# Refining a nanobody against holo-[acyl-carrier-protein] synthase

The target is bacterial holo-[acyl-carrier-protein] synthase.

Target sequence: MIAGIGTDIVEVDRVASKLQKGDDFLKHVFSEEEIAYCSRQKNPAIHYAARWAVKEAYLKAAGVDFIGNHKLSCIGIKNELNGKPFIVLSGREADLFEQRQYKCIHVSISHTTQYAVAYVVIESER

Starting nanobody, numbered sequentially: DVQLQESGGGLVQAGGSLRLSCAASGSGSPINYMGWWRQAPGKEREFVARIYFDGTIDLADSVKGRFTISIDSAENTLALQMNRLKPEDTAVYYCFAMARIIYWGQGTQVTVSS

Predicted structure:
């Protein structure tokens, strides 16, 4: 059963501007692993924008049970060998997912040089 | 599908030790992390411990210093070593594994007598 659906669109230039403001922004939103991955890409801002869009889309999909301060760095994005993205939760976000007895998370990402968009669907057991 | 089989529960006196095991079998996506939740009668489920494939460990404050979580990758077995057990640790302990889908075990009873 679908527990929630979320989508978010992020402007790449907006993310590029935020990246120039320093490490506090980066570490607040992204894990060390994500920073290492995105920073070595040809166009880091696109990769950061895609991950930001996923994190926001996930929070929207988790919707009605959203309470308290969520750490965006706890919503991680990894890729399978074929390039397919998937979400890996950590810390508080993993706790909430397990507590709510959600089953799985689906994610899809698309981007241009100007925008990144993400869709997230959360399934539950009920 | 991945199937989880818990073992090692039972009755123990306060101050004693138990070792829970959770064996993962079947076919599926690679497991990203595994862990334990527990539920005492009439109480909400509570988090106990979680371990990621990179070795990162999360422990509930109530069990820090007493419980140790580990994975035996050769046997695909999660272990929870529980030392200095208290009556408050009495609960059904549920193993879980998160791959693309989260899988739950059936639970194993741990009873700590005073």
């Amino acid at each position: 059963m679908i527990a929630g659906i979320g989508t978010d669109i992020v402007e790449v230039d907006r993310v590029a501007s935020k990246l120039q403001k320093g490490d506090d922004f980066l570490k607040h939103v992204f894990s060390e692993e994500e920073i290492a991955y995105c920073s070595r890409q040809k166009n880091p801002a696109i990769h950061y924008a895609a991950r930001w869009a996923v994190k926001e889309a996930y929070l929207k999909a988790a919707g009605v049970d959203f309470i308290g301060n969520h750490k965006l760095s706890c919503i991680g994005i990894k890729n399978e060998l074929n390039g397919k993205p998937f979400i890996v939760l950590s810390g508080r976000e993993a706790d909430l997912f397990e507590q709510r007895q959600y089953k799985c998370i689906h994610v899809s990402i698309s981007h241009t040089t100007q925008y990144a968009v993400a869709y997230v669907v959360i399934e539950s057991e009920r | 599908d991945v199937q989880l089989q818990e073992s090692g529960g039972g009755l123990v006196q306060a101050g004693g030790s138990l070792r829970l095991s959770c064996a993962a079998s079947g076919s599926g996506s690679p497991i990203n992390y595994m862990g334990w939740w527990r539920q005492a009668p009439g109480k909400e489920r509570e988090f106990v411990a979680r371990i990621y494939f990179d070795g990162t460990i999360d422990l509930a404050d109530s069990v820090k210093g007493r419980f140790t979580i580990s994975i035996d990758s050769a046997e695909n077995t999660l272990a929870l070593q529980m030392n200095r057990l208290k009556p408050e640790d009495t609960a059904v302990y549920y193993c879980f594994a998160m791959a693309r889908i989260i899988y739950w075990g059936q639970g194993t009873q741990v009873t700590v007598s005073s």

All structures and effects on binding here are computational predictions, not measurements.

## Step 1: Y52Q

If Y52Q is made, binding is likely to be far poorer. Tyr52, in the nanobody's CDR2, rests against target Ser90 and hydrogen-bonds to the backbone of target Leu89. With glutamine, the complex cannot be modelled reliably. Glutamine can also form hydrogen bonds, so the ring's shape may be what is missing. The starting design remains the current lead.

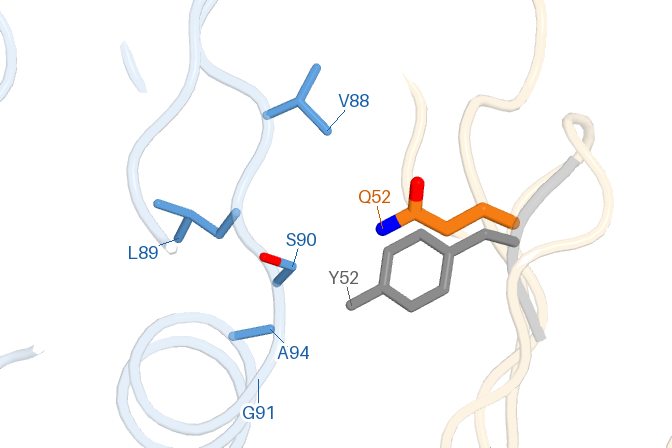
Y52Q near target Leu89 and Ser90, with the old side chain gray, the new one orange and target residues blue. Here and below, any dashes link polar atoms that lie close in one sampled model; the text goes by what most predictions agree on, which may be fewer bonds.

## Step 2: Y33W and I101P

When Y33W and I101P are introduced, predicted binding is greatly weakened. In the current lead, Tyr33 of CDR1 hydrogen-bonds to target Glu98, and Ile101 of CDR3 lies against target Lys103. The variant has no dependable placement. Tryptophan lacks the hydroxyl and proline constrains the backbone, so either could be responsible. Both are dropped.

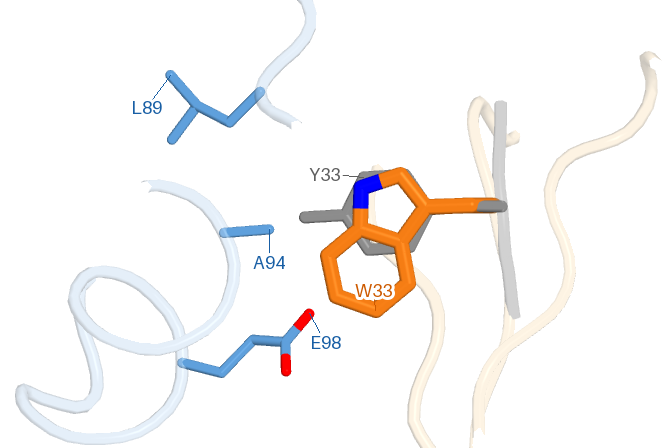
Y33W, overlaid on the earlier design's pose, near target Leu89, Ala94 and Glu98.

## Step 3: Y33G

As for Y33G, the nanobody is predicted to bind far worse. Glycine removes the side chain that reaches target Glu98, and no clear binding arrangement emerges. The lost hydrogen bond and a looser CDR1 are both plausible causes. Tyr33 stays.

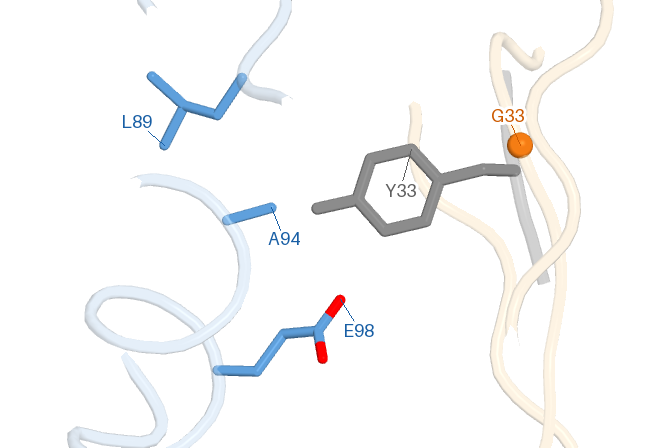
Y33G beside target Leu89, Ala94 and Glu98.

## Step 4: R100K

If R100K is made, binding is expected to be comparable. Arg100 in CDR3 sits near target Lys84, another positive charge. Lysine forms a salt bridge with target Glu80 but remains close to that same charge, which may offset the gain. The current lead is unchanged.

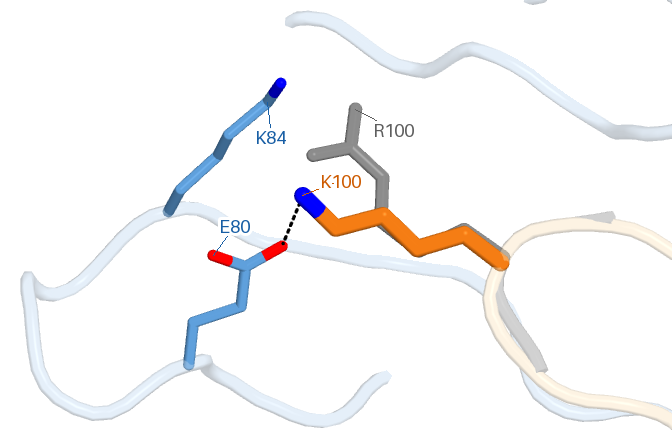
R100K with target Glu80 and Lys84.

## Step 5: Y33R and D58S

When Y33R and D58S are introduced, predicted binding is essentially unchanged. The nanobody's Arg33 replaces the hydrogen bond to target Glu98 with a salt bridge. In CDR2, Asp58 only grazes target Gly91, and serine makes no lasting contact. Position 33 may therefore accept another partner for the target's acid, although the changes could mask each other. Neither is kept.

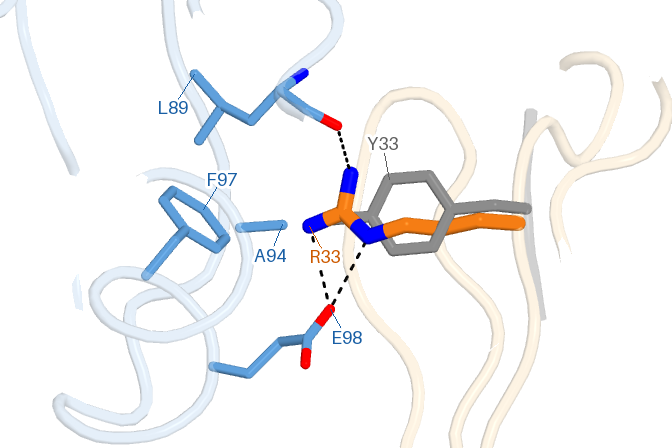
Y33R near target Ala94, Phe97 and Glu98.

## Step 6: Y52H

With Y52H, the nanobody ends up binding worse in the prediction. Histidine keeps both the hydrogen bond to the target's Leu89 backbone and the contact with its Ser90, but nanobody Tyr33 loses its bond to target Glu98. The smaller ring may seat the neighbouring loops differently. Tyr52 stays.

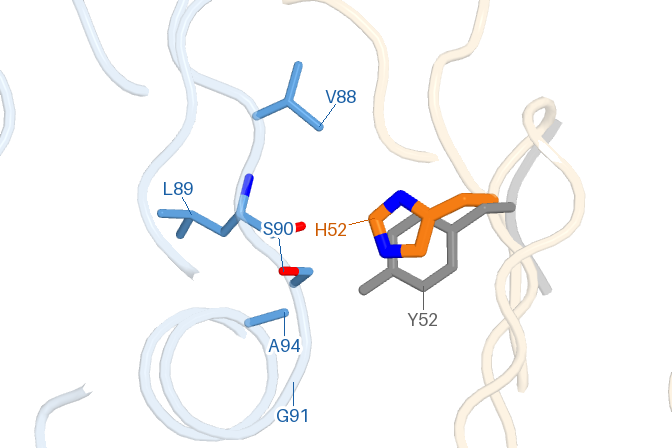
Y52H beside target Val88, Leu89 and Ser90.

## Step 7: R100K and I101A

If R100K and I101A are made together, binding is predicted to be better. In CDR3, Lys100 pairs with target Glu80, now without target Lys84 close by, and Ala101 still touches target Lys103. Nanobody Ile102 gains contact with target Phe97 and a backbone hydrogen bond to target Lys103.

Since R100K alone makes little difference, the smaller alanine probably lets the loop settle, by itself or together with the lysine. Both changes enter the current lead.

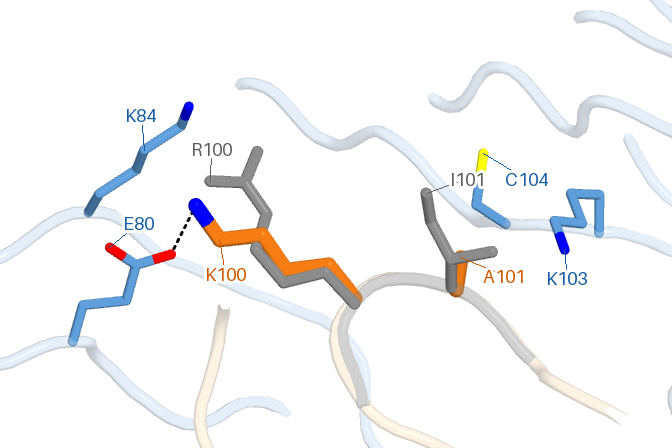
R100K and I101A with target Glu80, Lys84, Lys103 and Cys104.

## Step 8: N32H

When N32H is introduced into the current lead, modelled binding improves. Asn32 in CDR1 scarcely reaches target Phe86 and Val88, whereas histidine lies against the phenylalanine. A flat ring plausibly suits this aromatic surface better than a small amide. Nanobody Tyr52 also gains packing against target Leu89, and framework Arg45 recovers a hydrogen bond to the backbone of target Glu98. His32 is carried forward.

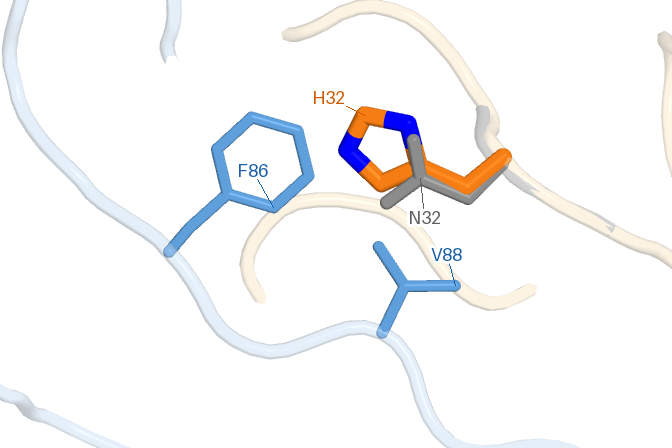
N32H beside target Phe86 and Val88.

## Step 9: Y52R

As for Y52R, the nanobody is expected to bind far worse. Its Tyr52 now covers target Val88, Leu89 and Ser90 while holding the backbone hydrogen bond. Arginine merely brushes this stretch, suggesting that a flexible, charged chain cannot replace the ring. Nanobody Arg50 also loses contact with target Ala94, though CDR3's Ile102 gains one with target Glu98. The change is discarded.

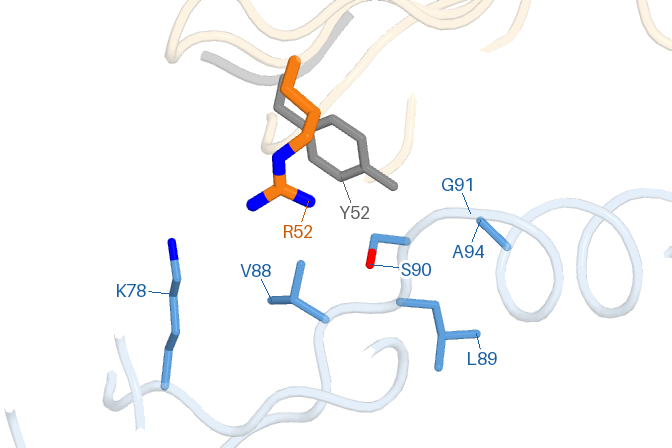
Y52R with target Lys78, Val88, Leu89 and Ser90.

## Step 10: A101D

If A101D is made, binding is likely to be much poorer. An acid beside target Lys103 looks attractive, yet aspartate touches it without forming a salt bridge, and nanobody Ile102 loses a backbone hydrogen bond to that lysine. The carboxylate may disturb the fit of CDR3. Ala101 stays.

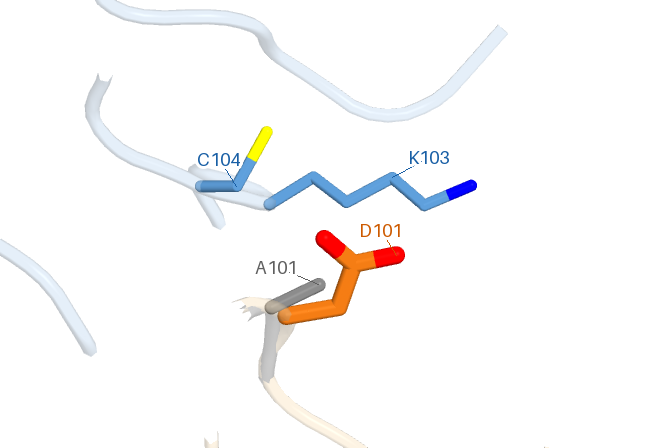
A101D beside target Lys103 and Cys104.

## Step 11: A101G and Y103F

When A101G and Y103F are introduced, computed binding is sharply weakened. Glycine gives up most of alanine's contact with target Lys103. The nanobody's Tyr103 only skims that lysine, and phenylalanine has no consistent contact. Nanobody Ile102 gains a contact with target Glu98. Glycine may leave CDR3 too flexible, but the two effects cannot be separated. Neither change is kept.

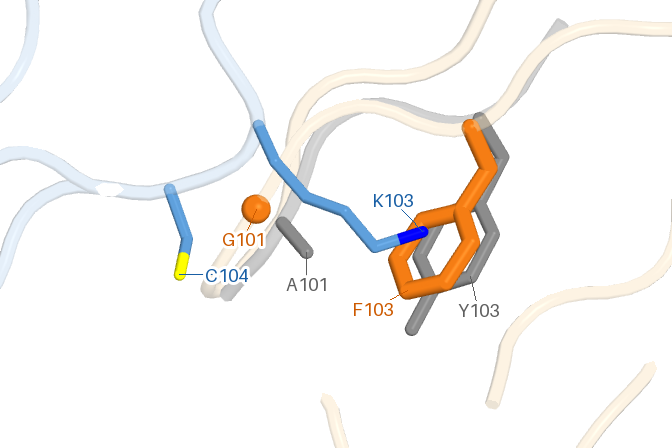
A101G and Y103F near target Lys103 and Cys104.

## Step 12: D58E

With D58E, the nanobody is predicted to bind better. Asp58 in CDR2 hardly reaches target Gly91, while glutamate hydrogen-bonds to that residue's backbone and rests against target Ser90. The charge is the same, so the extra methylene's reach is the likely benefit. Nanobody Tyr33 also gains contact with target Val88. Glu58 joins the current lead.

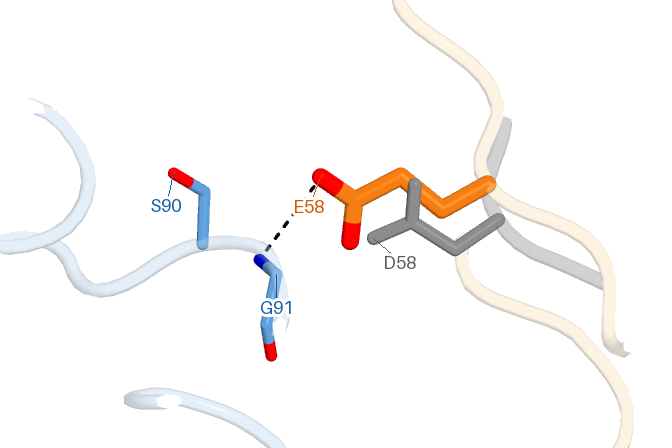
D58E beside target Ser90 and Gly91.

## Step 13: Y52R and A101S

If Y52R and A101S are made, binding is expected to be far poorer. Arginine gives up the tyrosine's contacts and sits near the like charge of target Lys78, while nanobody Tyr33 loses its contact with target Val88. Serine still touches target Lys103. Step 9 makes arginine the likelier cause, without clearing serine. Both are dropped.

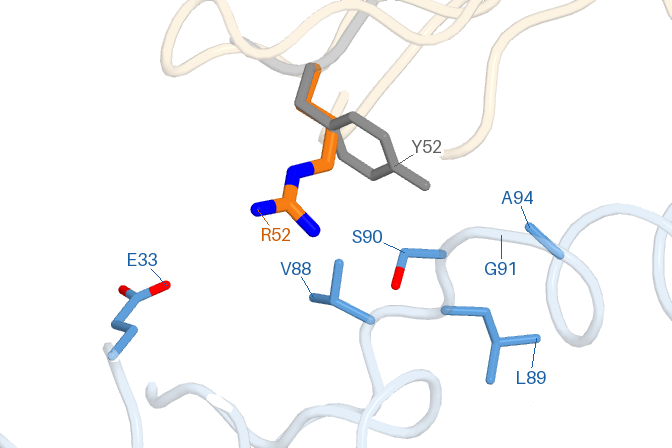
Y52R with target Glu33, Val88, Leu89 and Ser90.

## Step 14: F96R

When F96R is introduced, predicted binding falls steeply. Phe96, at the base of CDR3, lies against target Glu98. Arginine could in principle pair with that acid, but the variant cannot be docked with confidence. Nanobody Arg50 already supplies a countercharge, so this spot may need aromatic packing instead. Phe96 stays.

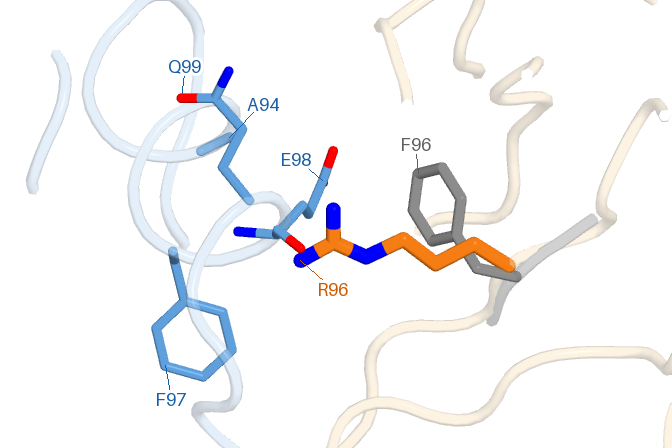
F96R, overlaid on the earlier design's pose, near target Phe97, Glu98 and Gln99.

## Step 15: Y52K and Y103F

As for Y52K with Y103F, the nanobody ends up with far worse predicted binding. Lysine makes only glancing contact with target Val88, Leu89 and Ser90 and lacks the backbone hydrogen bond. Nanobody residue 103 stays marginal with either ring. Losing Tyr52 is the more plausible cause, though this pair does not isolate it. The current lead stands.

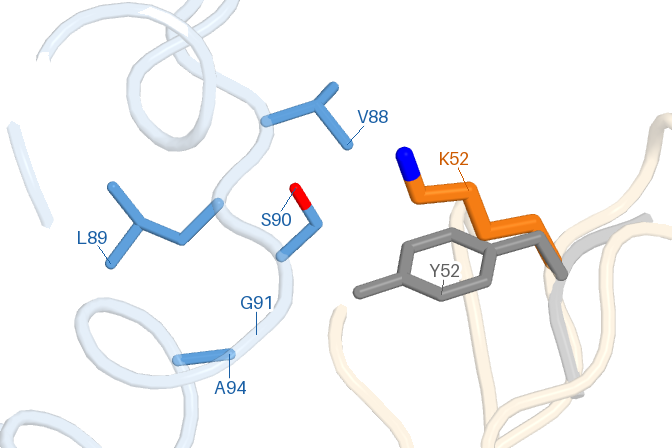
Y52K beside target Val88, Leu89 and Ser90.

## Step 16: Y33D

If Y33D is made, binding is likely to be much poorer. Nanobody Tyr33 touches target Val88 and hydrogen-bonds to target Glu98, and with aspartate the complex has no trustworthy model. The change removes the ring and would probably set one negative charge against another. It is not kept.

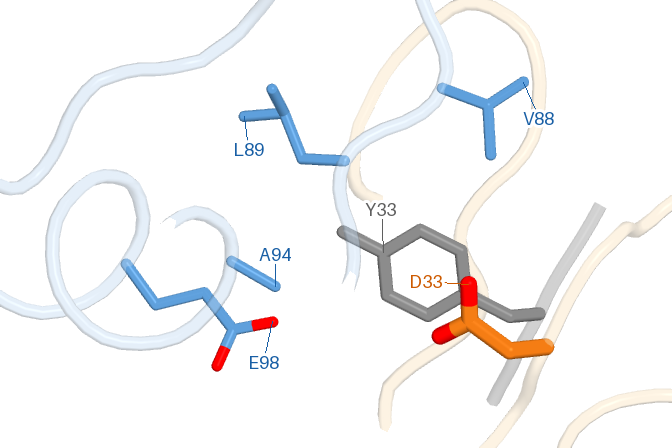
Y33D near target Val88, Ala94 and Glu98.

## What this target wants from a binder

The best design carries N32H, D58E, R100K and I101A. Its interface is confidently modelled, and it is predicted to bind far better than the starting nanobody.

Final sequence: DVQLQESGGGLVQAGGSLRLSCAASGSGSPIHYMGWWRQAPGKEREFVARIYFDGTIELADSVKGRFTISIDSAENTLALQMNRLKPEDTAVYYCFAMAKAIYWGQGTQVTVSS

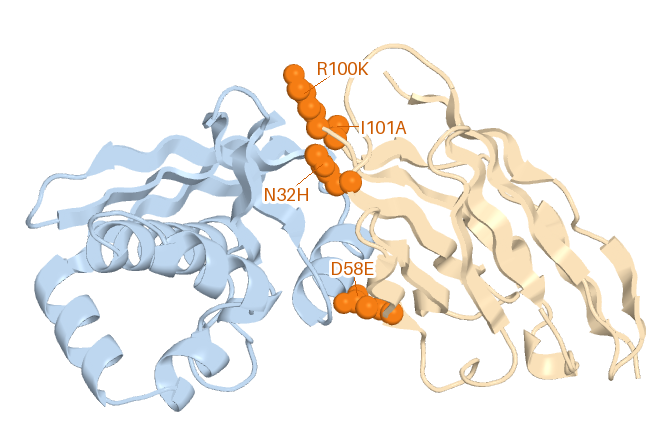
The final complex, with the target pale blue, the nanobody pale orange and the changed side chains as orange spheres.

The predictions favor a binder that surrounds Glu98 on the target's helix. Nanobody Tyr33, Trp37 and Arg45 hydrogen-bond to it, Phe96 and Trp104 pack against it, and Arg50 forms salt bridges with both it and target Asp95. Position 33 seems to need a long hydrogen-bond donor that fits: tyrosine, or possibly arginine.

Along the target's stretch from Phe86 to Gly91, they favor rings and sufficient reach, supplied by the nanobody's His32, Tyr52 and Glu58. In CDR3, they favor a small alanine at 101, with Ile102 bonding through its backbone to target Lys103 and joining Met98 against target Phe97. Nanobody Lys100 appears less important, as its salt bridge is not a feature of the final interface.

The predictions argue against replacing the nanobody's Tyr52, against glycine or aspartate at 33, against arginine at 96 and against aspartate at 101. Glycine and proline at 101 are also suspect, though each appears only alongside another change. An opposite charge nearby on the target is not enough reason to give up a side chain that fits.